The starting design is an antibody Fv directed at a bacterial Metanogen output domain-containing protein, possibly just one domain of it. It sits across a target helix and reaches onto the neighbouring loops and strands.

Target sequence: MTDSSYFQDIVSALEKALYYERGRGGYFRATMVGTDFIDREQIKGETSEEVIESCVNVLVANKTIKKATSTKDRSGTFFTFQIEGCVHLPVEARLKEEGVPAFVCPPINMILYKIRELAGLAVEIADISVGQEKGRCIVRVVIFKQK

Starting design: VH: QVQLQQSDAELVKPGASVKISCKASGYTFTSYSMHWAKQKPEQGLEWIGYIFPDSGKTKYNEKFKGKATLTADKSSSTAYMQLNSLTSEDSAVYFCKRGIFDHWGQGTTLTVSS VL: DIQMTQSPASLSVSVGETVTITCRASENVKGMVAWYQQKQGKSPQLLVYAADRLEDGVPSRFSGSGSGTQYSLKINSLQSEDFGSYYCQHHLLLLLTFGGGTRLEIK

Here is the predicted structure of the unmutated complex.
């Protein structure tokens, strides 16, 4: 018997508790979820593109996600990530049904953390859209220019 | 449909240069790296290097530094590989490949002959 | 650099048999291994990524396994369209290295 649904239920409960206890402060702390994992991995790259592909490579190999793509807009102000097959999707979908908006995306937290560390860009999550298509999440990320 | 359409086969003389193209369609060209690989007849595949079309950032297998130059034209969604100072050892099929996991071009046969 | 040693170099087998092809990495590649099929005169086609995840549209008779330095591609109940060449590839740190290939021929 697998425990995966049990842990998904526990993670959902913890995210819900964080959401109602902290309000907007919960959003800030949610950006830390996953960073310890990715810190233990070898991630390399000098540009955001290299860092993104390196992180996606690790996340796919660890079965955290099935596929991911990113698109930078023409102005260079946003990344739009499309994530397929994320193991966290059932947690966020359940929370959405209960009226808790999506506010935790560990794969994107890990990517942004490494972009800040290795590419030196300031980036923040602008929007998380869960379950918009079959097994997909869409996450928009704002790029702040730091030079 | 994702498609990588490579330029036609080339027959060239030793010492010349050649530029092989790879035109992408069916996806956002700047969202993926473009890799290149070499395959000699009845032999395995060798990785040449990659380019990220958005930034122009490249990385090369040390074996191909000085031999291959990778470029990309965002306006035409086309990646290019130039091979210099050709010898018979450069005769092979060359593939472009989108990203790490998927989609290959059809291959471009290069024959270096006197 | 990380080398990928693929074996066997060729196999002669009959339709309906089960085939296993192996690939050994010179260093731990952390499951960052893909398998490709290449028909004569064609480009390679992705079969398996992340060591054991089947690409969409690939028949379930194909499976990948392995971890660390040892990886395998298994073809159950071989079909006539499965003959061709097979390659493993690692992609650790965005560097690509291919195995030497396995030519799978009809007996």
């Amino acid at each position: 018997m697998t425990d995966s649904s049990y842990f998904q239920d526990i993670v959902s409960a913890l995210e819900k508790a964080l959401y109602y206890e902290r309000g907007r402060g919960g959003y800030f702390r949610a950006t830390m979820v996953g960073t310890d994992f990715i810190d233990r991995e070898q991630i390399k790259g000098e540009t955001s593109e290299e860092v993104i592909e390196s992180c996606v490579n690790v996340l796919v190999a660890n079965k955290t996600i099935k596929k991911a793509t990113s698109t930078k807009d023409r102005s260079g102000t946003f990344f739009t990530f499309q994530i397929e097959g994320c193991v966290h999707l059932p947690v966020e979908a359940r929370l959405k049904e209960e009226g808790v908006p999506a506010f935790v995306c560990p794969p994107i937290n890990m990517i942004l953390y490494k972009i800040r560390e290795l590419a030196g860009l300031a980036v923040e999550i602008a929007d998380i859209s869960v379950g918009q298509e079959k097994g997909r999440c869409i996450v928009r990320v704002v790029i702040f220019k730091q030079k | 449909q994702v498609q990588l359409q490579q330029s036609d086969a080339e027959l060239v003389k030793p010492g010349a240069s050649v530029k092989i193209s790879c035109k992408a369609s069916g996806y956002t060209f700047t969202s993926y790296s473009m890799h290149w690989a070499k395959q000699k007849p009845e032999q395995g595949l060798e990785w040449i290097g990659y380019i990220f079309p958005d930034s122009g950032k490249t990385k090369y297998n040390e074996k191909f530094k000085g031999k291959a130059t990778l470029t990309a034209d965002k306006s035409s969604s086309t990646a290019y590989m130039q091979l210099n100072s050709l010898t018979s050892e450069d005769s092979a099929v060359y593939f472009c490949k989108r990203g790490i996991f998927d989609h290959w071009g059809q291959g471009t046969t290069l024959t270096v002959s006197s | 650099d990380i080398q990928m040693t693929q074996s066997p170099a060729s196999l002669s087998v009959s339709v309906g048999e089960t085939v296993t092809i192996t690939c050994r990495a010179s260093e731990n590649v952390k499951g960052m291994v893909a398998w490709y099929q290449q028909k004569q005169g064609k480009s390679p086609q992705l079969l398996v990524y992340a060591a054991d995840r089947l690409e969409d549209g690939v028949p379930s008779r194909f499976s990948g396994s392995g971890s660390g330095t040892q990886y395998s591609l298994k073809i159950n109940s071989l079909q006539s369209e499965d003959f061709g060449s097979y390659y493993c590839q690692h992609h650790l740190l965005l560097l690509l290295t291919f195995g030497g290939g396995t030519r799978l021929e009809i007996k």

All structures and binding outcomes here are computed, with no affinity measurements behind them. Binder residues carry H: or L: for the heavy or light chain, and target residues have no prefix. Numbering runs sequentially along each chain and follows no antibody scheme.

The heavy chain covers the acidic end of the helix, around E49, E50 and E53, along with E46 in the preceding loop and the strand from T69 to K72. CDR-H3, CDR-L1 and CDR-L3 gather around N57, further along the helix. CDR-L2 meets V60 and the lysine-rich stretch beyond it, including K63 and K66. Each variant is made from the running best, initially this design, and compared with it.

The first variant is L:D52Q, in CDR-L2, where the aspartate forms a salt bridge with K63. Against the running best, L:D52Q is predicted to lose heavily on binding. The variant cannot be placed reliably on the target, so its contacts are unknown. Glutamine can hydrogen bond but is longer and uncharged, which suggests that K63 needs a negative partner here. The aspartate stays.

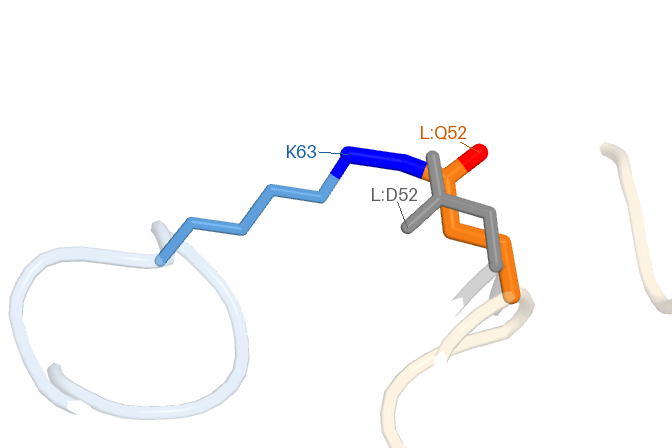
L:D52Q beside target K63, with the old side chain in gray, the new one in orange and target residues in blue. These views use one predicted model apiece and draw its polar contacts as dashes; a bond that most other predictions lack is treated as absent in the text.

H:F52N changes a CDR-H2 phenylalanine that lies against E49, E50 and E53. Set against the running best, this variant is predicted to be a much weaker binder. Its position on the target is also uncertain. Although glutamates end in a charge, their methylene groups offer a nonpolar surface to a ring, and a small polar asparagine probably cannot cover it. The phenylalanine is kept.

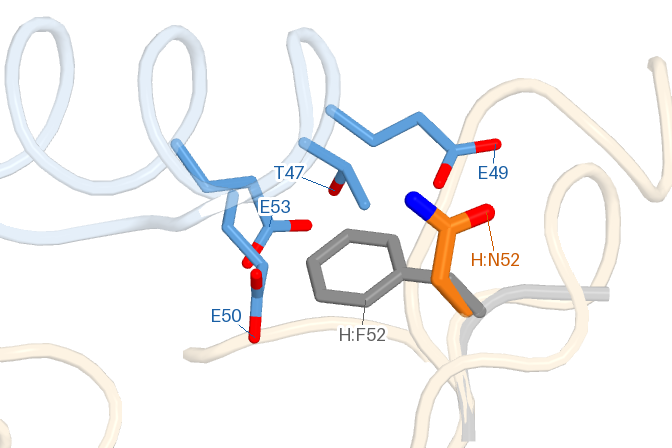
H:F52N, laid onto the earlier design's pose, with target T47, E49, E50 and E53.

L:R53Q alters a CDR-L2 arginine that rests along K63 and K66 and hydrogen bonds to the backbone of I65. The model output for L:R53Q is severely impaired binding. No trustworthy arrangement of the complex emerges. An arginine among lysines looks unfavorable by charge alone, but its length and its hydrogen bond to the backbone may matter more, and glutamine has less reach. The arginine remains.

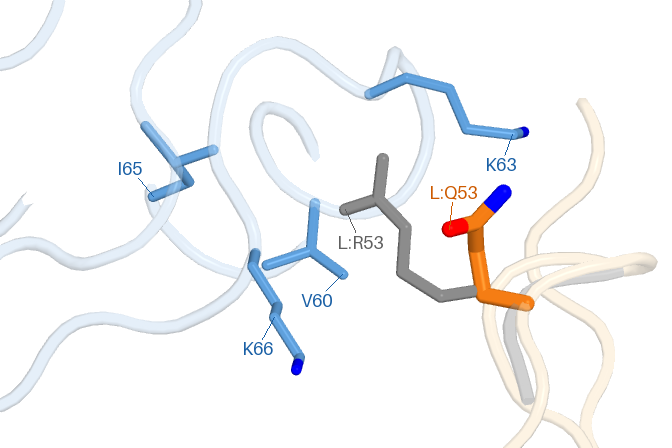
L:R53Q with target V60, K63, I65 and K66.

L:G31Y puts a large ring in CDR-L1, at a glycine that only grazes A61. The mutation is predicted to leave the binder about as potent at binding the target as before. The tyrosine also does little more than brush A61, while elsewhere H:D54 settles against E49 and L:L94 against N57. The position seems to have room for bulk but little for a ring to engage. The mutation is not carried forward.

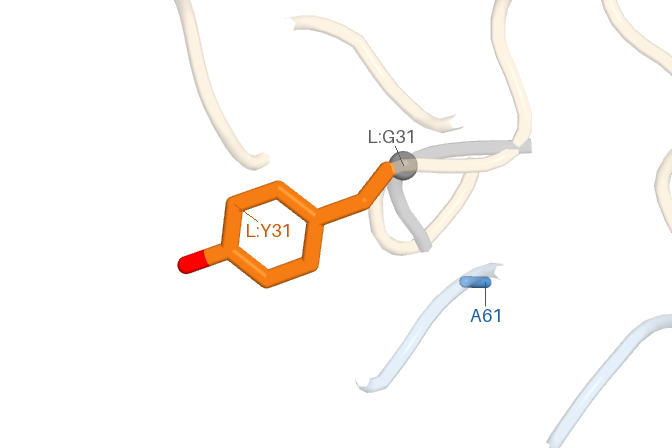
L:G31Y near target A61.

L:G31N gives the same glycine, at the margin of A61, a small polar side chain. The modelled interaction gains strength over the running best. The asparagine still hardly reaches A61. L:L94 gains contact with N57, while the hydrogen bonds from H:S31 to T71 and from H:Y50 to E50 disappear. These contacts do not explain the gain, especially as the L:L94 contact also appears with tyrosine. Asparagine may favor a useful loop conformation, but that is conjecture. L:G31N becomes the running best.

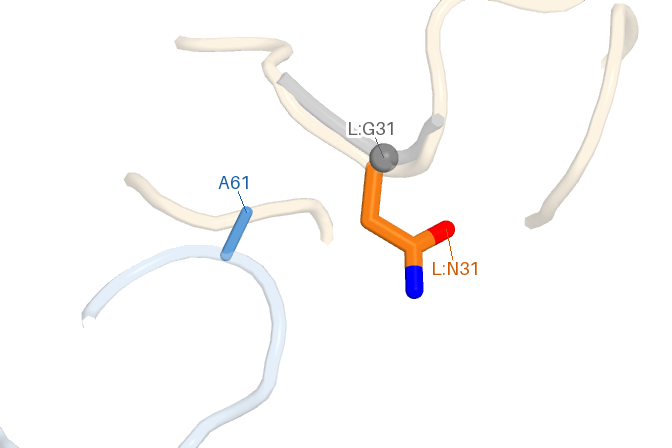
L:G31N near target A61.

H:K57R replaces a CDR-H2 lysine that forms salt bridges with E46 and E50 and lies against E50. If H:K57R is applied, binding is expected to go up. The arginine keeps these interactions and also rests against E46. Elsewhere, H:Y32 gains a hydrogen bond to the S70 backbone and L:Y49 comes against K67. The broad, flat guanidinium group probably fits these glutamates better than the lysine's compact amine while preserving the charge. The running best is now L:G31N/H:K57R.

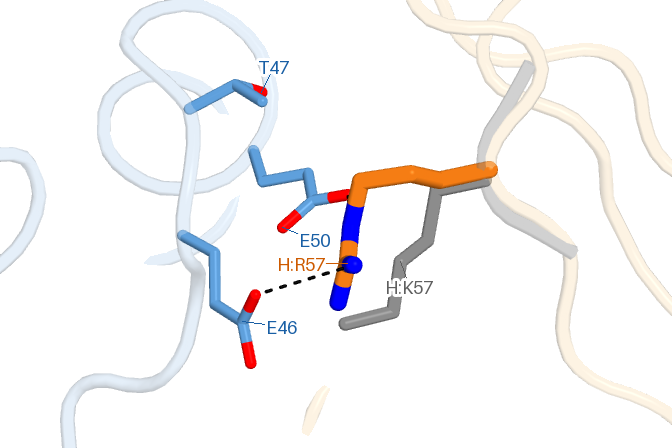
H:K57R with target E46, T47 and E50.

L:Y49F removes the hydroxyl from a framework tyrosine that, in the running best, touches V60 and K67 and hydrogen bonds to the K66 backbone. Against the running best, L:Y49F likely loses on binding in the model. The phenylalanine contacts V60 and K66, but lacks the hydrogen bond and the K67 contact. The bond to the S70 backbone also passes from H:Y32 to H:S31. The hydroxyl plausibly helps hold the ring against this strand, so the tyrosine stays.

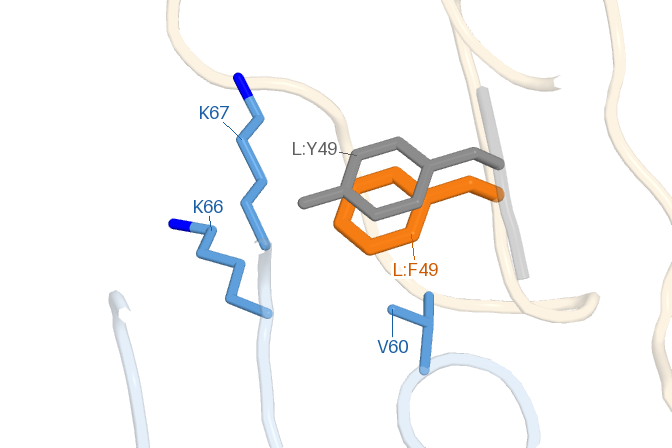
L:Y49F with target V60, K66 and K67.

L:K30S shortens a CDR-L1 lysine that makes only glancing contact with E41, Q42 and A61. This variant, set against the running best, is computed to be a far weaker binder. The serine just skims A61, and L:Y49 loses its contact with K67. Such small changes hardly account for so large a drop. Longer-range attraction between the lysine and E41 is one possible explanation. The lysine is retained.

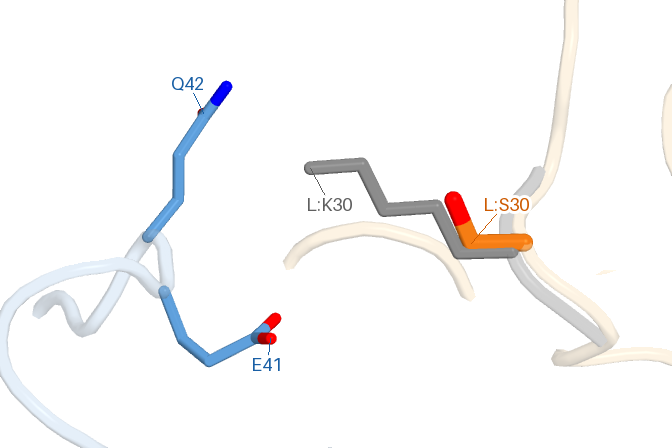
L:K30S with target E41 and Q42.

H:I100L swaps the CDR-H3 isoleucine that sits against N57 for its isomer. The model output is essentially unaltered binding. The leucine touches E53 as well as N57, but H:F101 leaves V60 and L:Y49 loses its bond to the K66 backbone. H:S31 takes over the S70 bond from H:Y32, which comes against T69, and the H:S55 backbone bonds to E49. The gains and losses appear to balance, with either aliphatic shape acceptable here. The running best is unchanged.

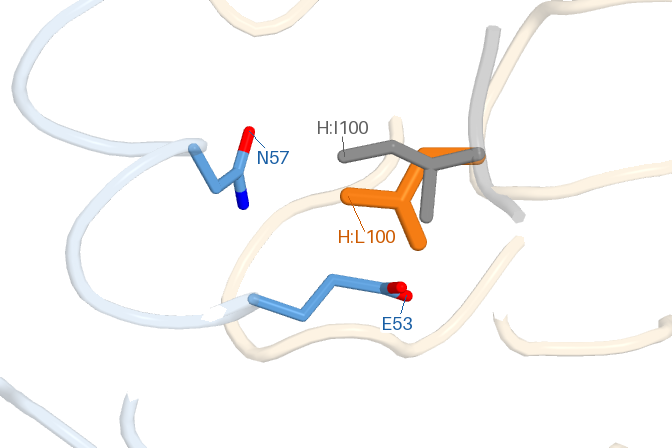
H:I100L with target E53 and N57.

H:R57Y replaces the arginine that lies against E46 and E50 and forms salt bridges with both. It is predicted to render the binder much less potent at binding the target. The tyrosine touches E50 alone, and the salt bridges are gone. Among other shifts, H:Y50 regains its hydrogen bond to E50 and L:Y49 loses its bond to K66. Since both lysine and arginine pair with these glutamates, positive charge seems to be the main requirement, and a large flat group is no substitute. The arginine stays.

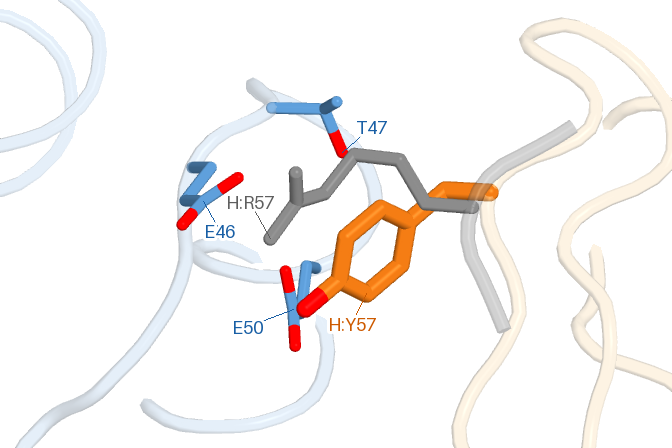
H:R57Y with target E46, T47 and E50.

L:L94M changes a CDR-L3 leucine that rests on E53, S54 and N57. The predicted interaction keeps roughly the strength of the running best. Methionine holds on to E53 and S54 but no longer contacts N57. A flexible nonpolar chain of similar size apparently covers this part of the helix well enough. The leucine is kept.

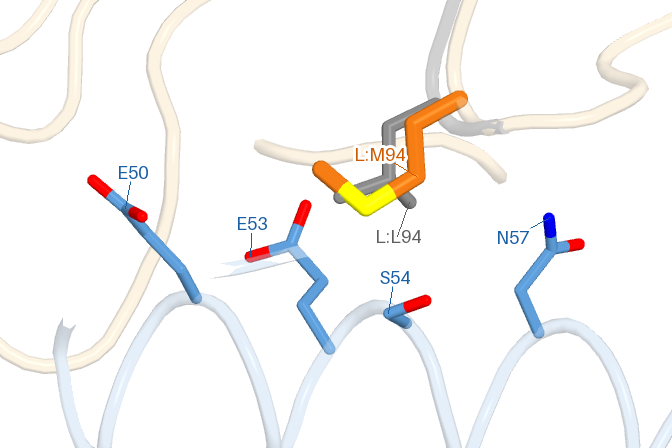
L:L94M with target E50, E53, S54 and N57.

H:S55W enlarges a CDR-H2 serine that, in the running best, is only just within reach of T47 and E50. If H:S55W is applied, binding is expected to go down. The tryptophan lies against T47 and hydrogen bonds to E49, so the new contacts alone do not explain the loss. Fitting so large a ring may strain the loop or displace water from the acidic surface at a cost. The serine remains.

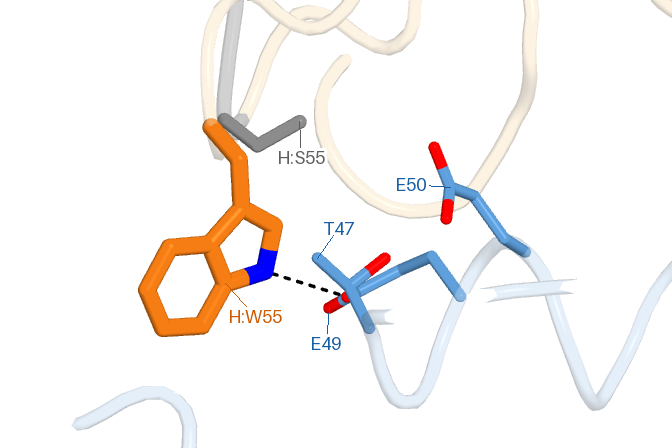
H:S55W with target T47, E49 and E50.

H:S31A removes the hydroxyl from a CDR-H1 serine that lightly touches E49, E53, S70, T71 and K72. Against the running best, L:G31N/H:K57R, it is predicted to lose by a wide margin. The alanine stays loosely near S70 and T71. H:Y32 trades its S70 bond for contact with T69, H:S55 gains a bond to E49, and L:Y49 loses its hold on K66 and K67. The serine hydrogen bonds to this strand in several other models, so its hydroxyl may help seat the loop, though the size of the loss is not well explained. The serine is retained.

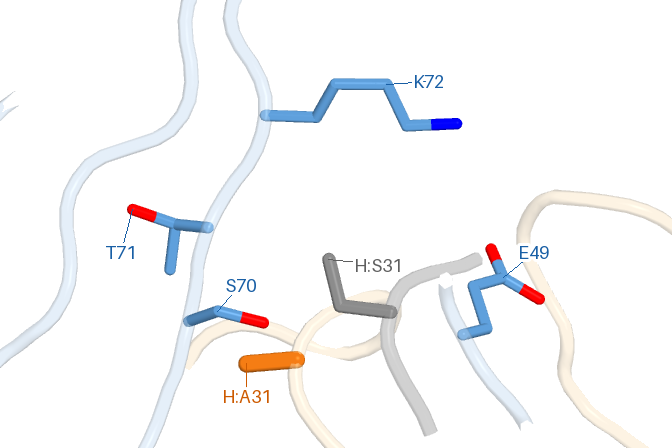
H:S31A with target E49, S70, T71 and K72.

L:M32H replaces a CDR-L1 methionine that lies over N57, V58 and A61. Set against the running best, the variant is predicted to be a roughly equivalent binder. Histidine keeps N57 and A61 but gives up V58, and L:Y49 loses contact with K67. This partly polar patch seems to accept a ring about as readily as a flexible chain. The methionine stays.

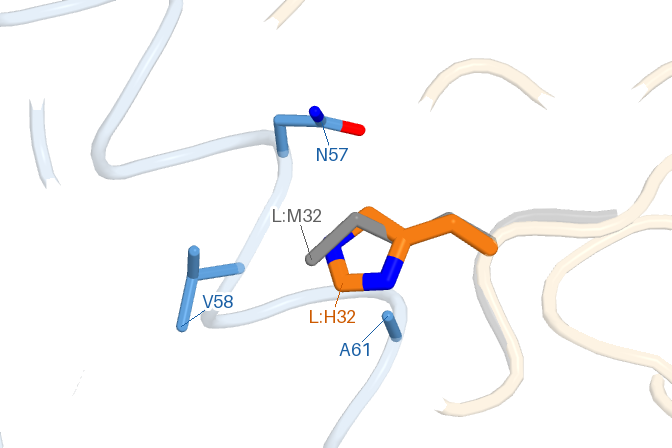
L:M32H with target N57, V58 and A61.

H:F52L puts an aliphatic side chain in place of the phenylalanine spanning E49, E50 and E53. The model output is greatly impaired binding. Leucine reaches only E50. H:I100 moves from N57 to E53, H:F101 leaves V60 and H:Y32 loses its S70 bond. H:Y50 gains a bond to E50, while H:K59 comes close to the like-charged K44. Taken with H:F52N, this suggests that the site needs the breadth of an aromatic ring and that hydrophobicity alone is not enough. The phenylalanine is kept.

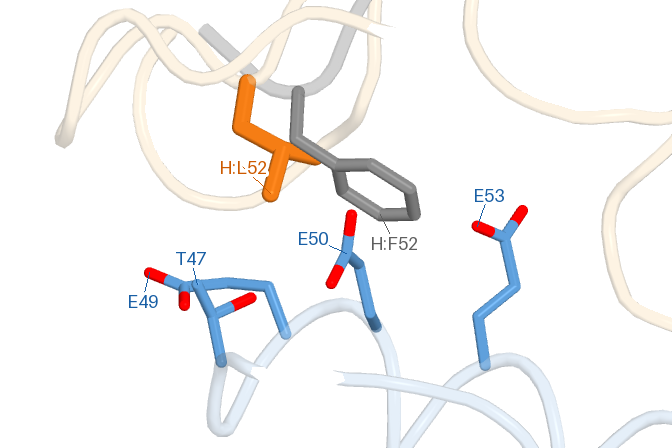
H:F52L with target T47, E49, E50 and E53.

The best design overall is L:G31N/H:K57R. It is predicted to bind far better than the starting design, and its interface is modelled with confidence.

Final design: VH: QVQLQQSDAELVKPGASVKISCKASGYTFTSYSMHWAKQKPEQGLEWIGYIFPDSGRTKYNEKFKGKATLTADKSSSTAYMQLNSLTSEDSAVYFCKRGIFDHWGQGTTLTVSS VL: DIQMTQSPASLSVSVGETVTITCRASENVKNMVAWYQQKQGKSPQLLVYAADRLEDGVPSRFSGSGSGTQYSLKINSLQSEDFGSYYCQHHLLLLLTFGGGTRLEIK

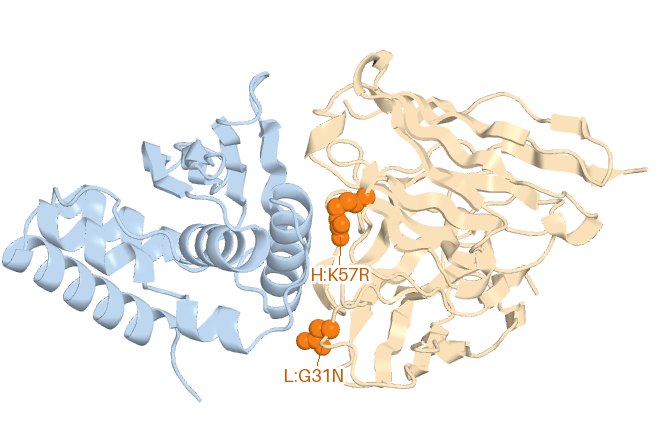
The whole final complex, with the target in pale blue, the binder in pale orange and the side chains that differ from the start as orange spheres.

At the acidic end of the helix, the predictions favor an aromatic ring at H:52 across E49, E50 and E53, and a positive side chain at H:57, preferably arginine, for E46 and E50. At the other end, they favor aspartate at L:52 for K63, arginine at L:53 for the I65 backbone, and tyrosine at L:49 for V60 and the K66 backbone. On the rim they prefer asparagine at L:31, lysine at L:30 and serine at H:31, although direct contacts there are slight and the reasons uncertain.

Around N57, the predictions tolerate leucine at H:100, methionine at L:94 and histidine at L:32, each tested alone and none with a clear gain. The changes to avoid are neutralizing the charged positions above, shrinking the ring at H:52, removing the hydroxyl at H:31 or L:49, and placing a residue as bulky as tryptophan at H:55.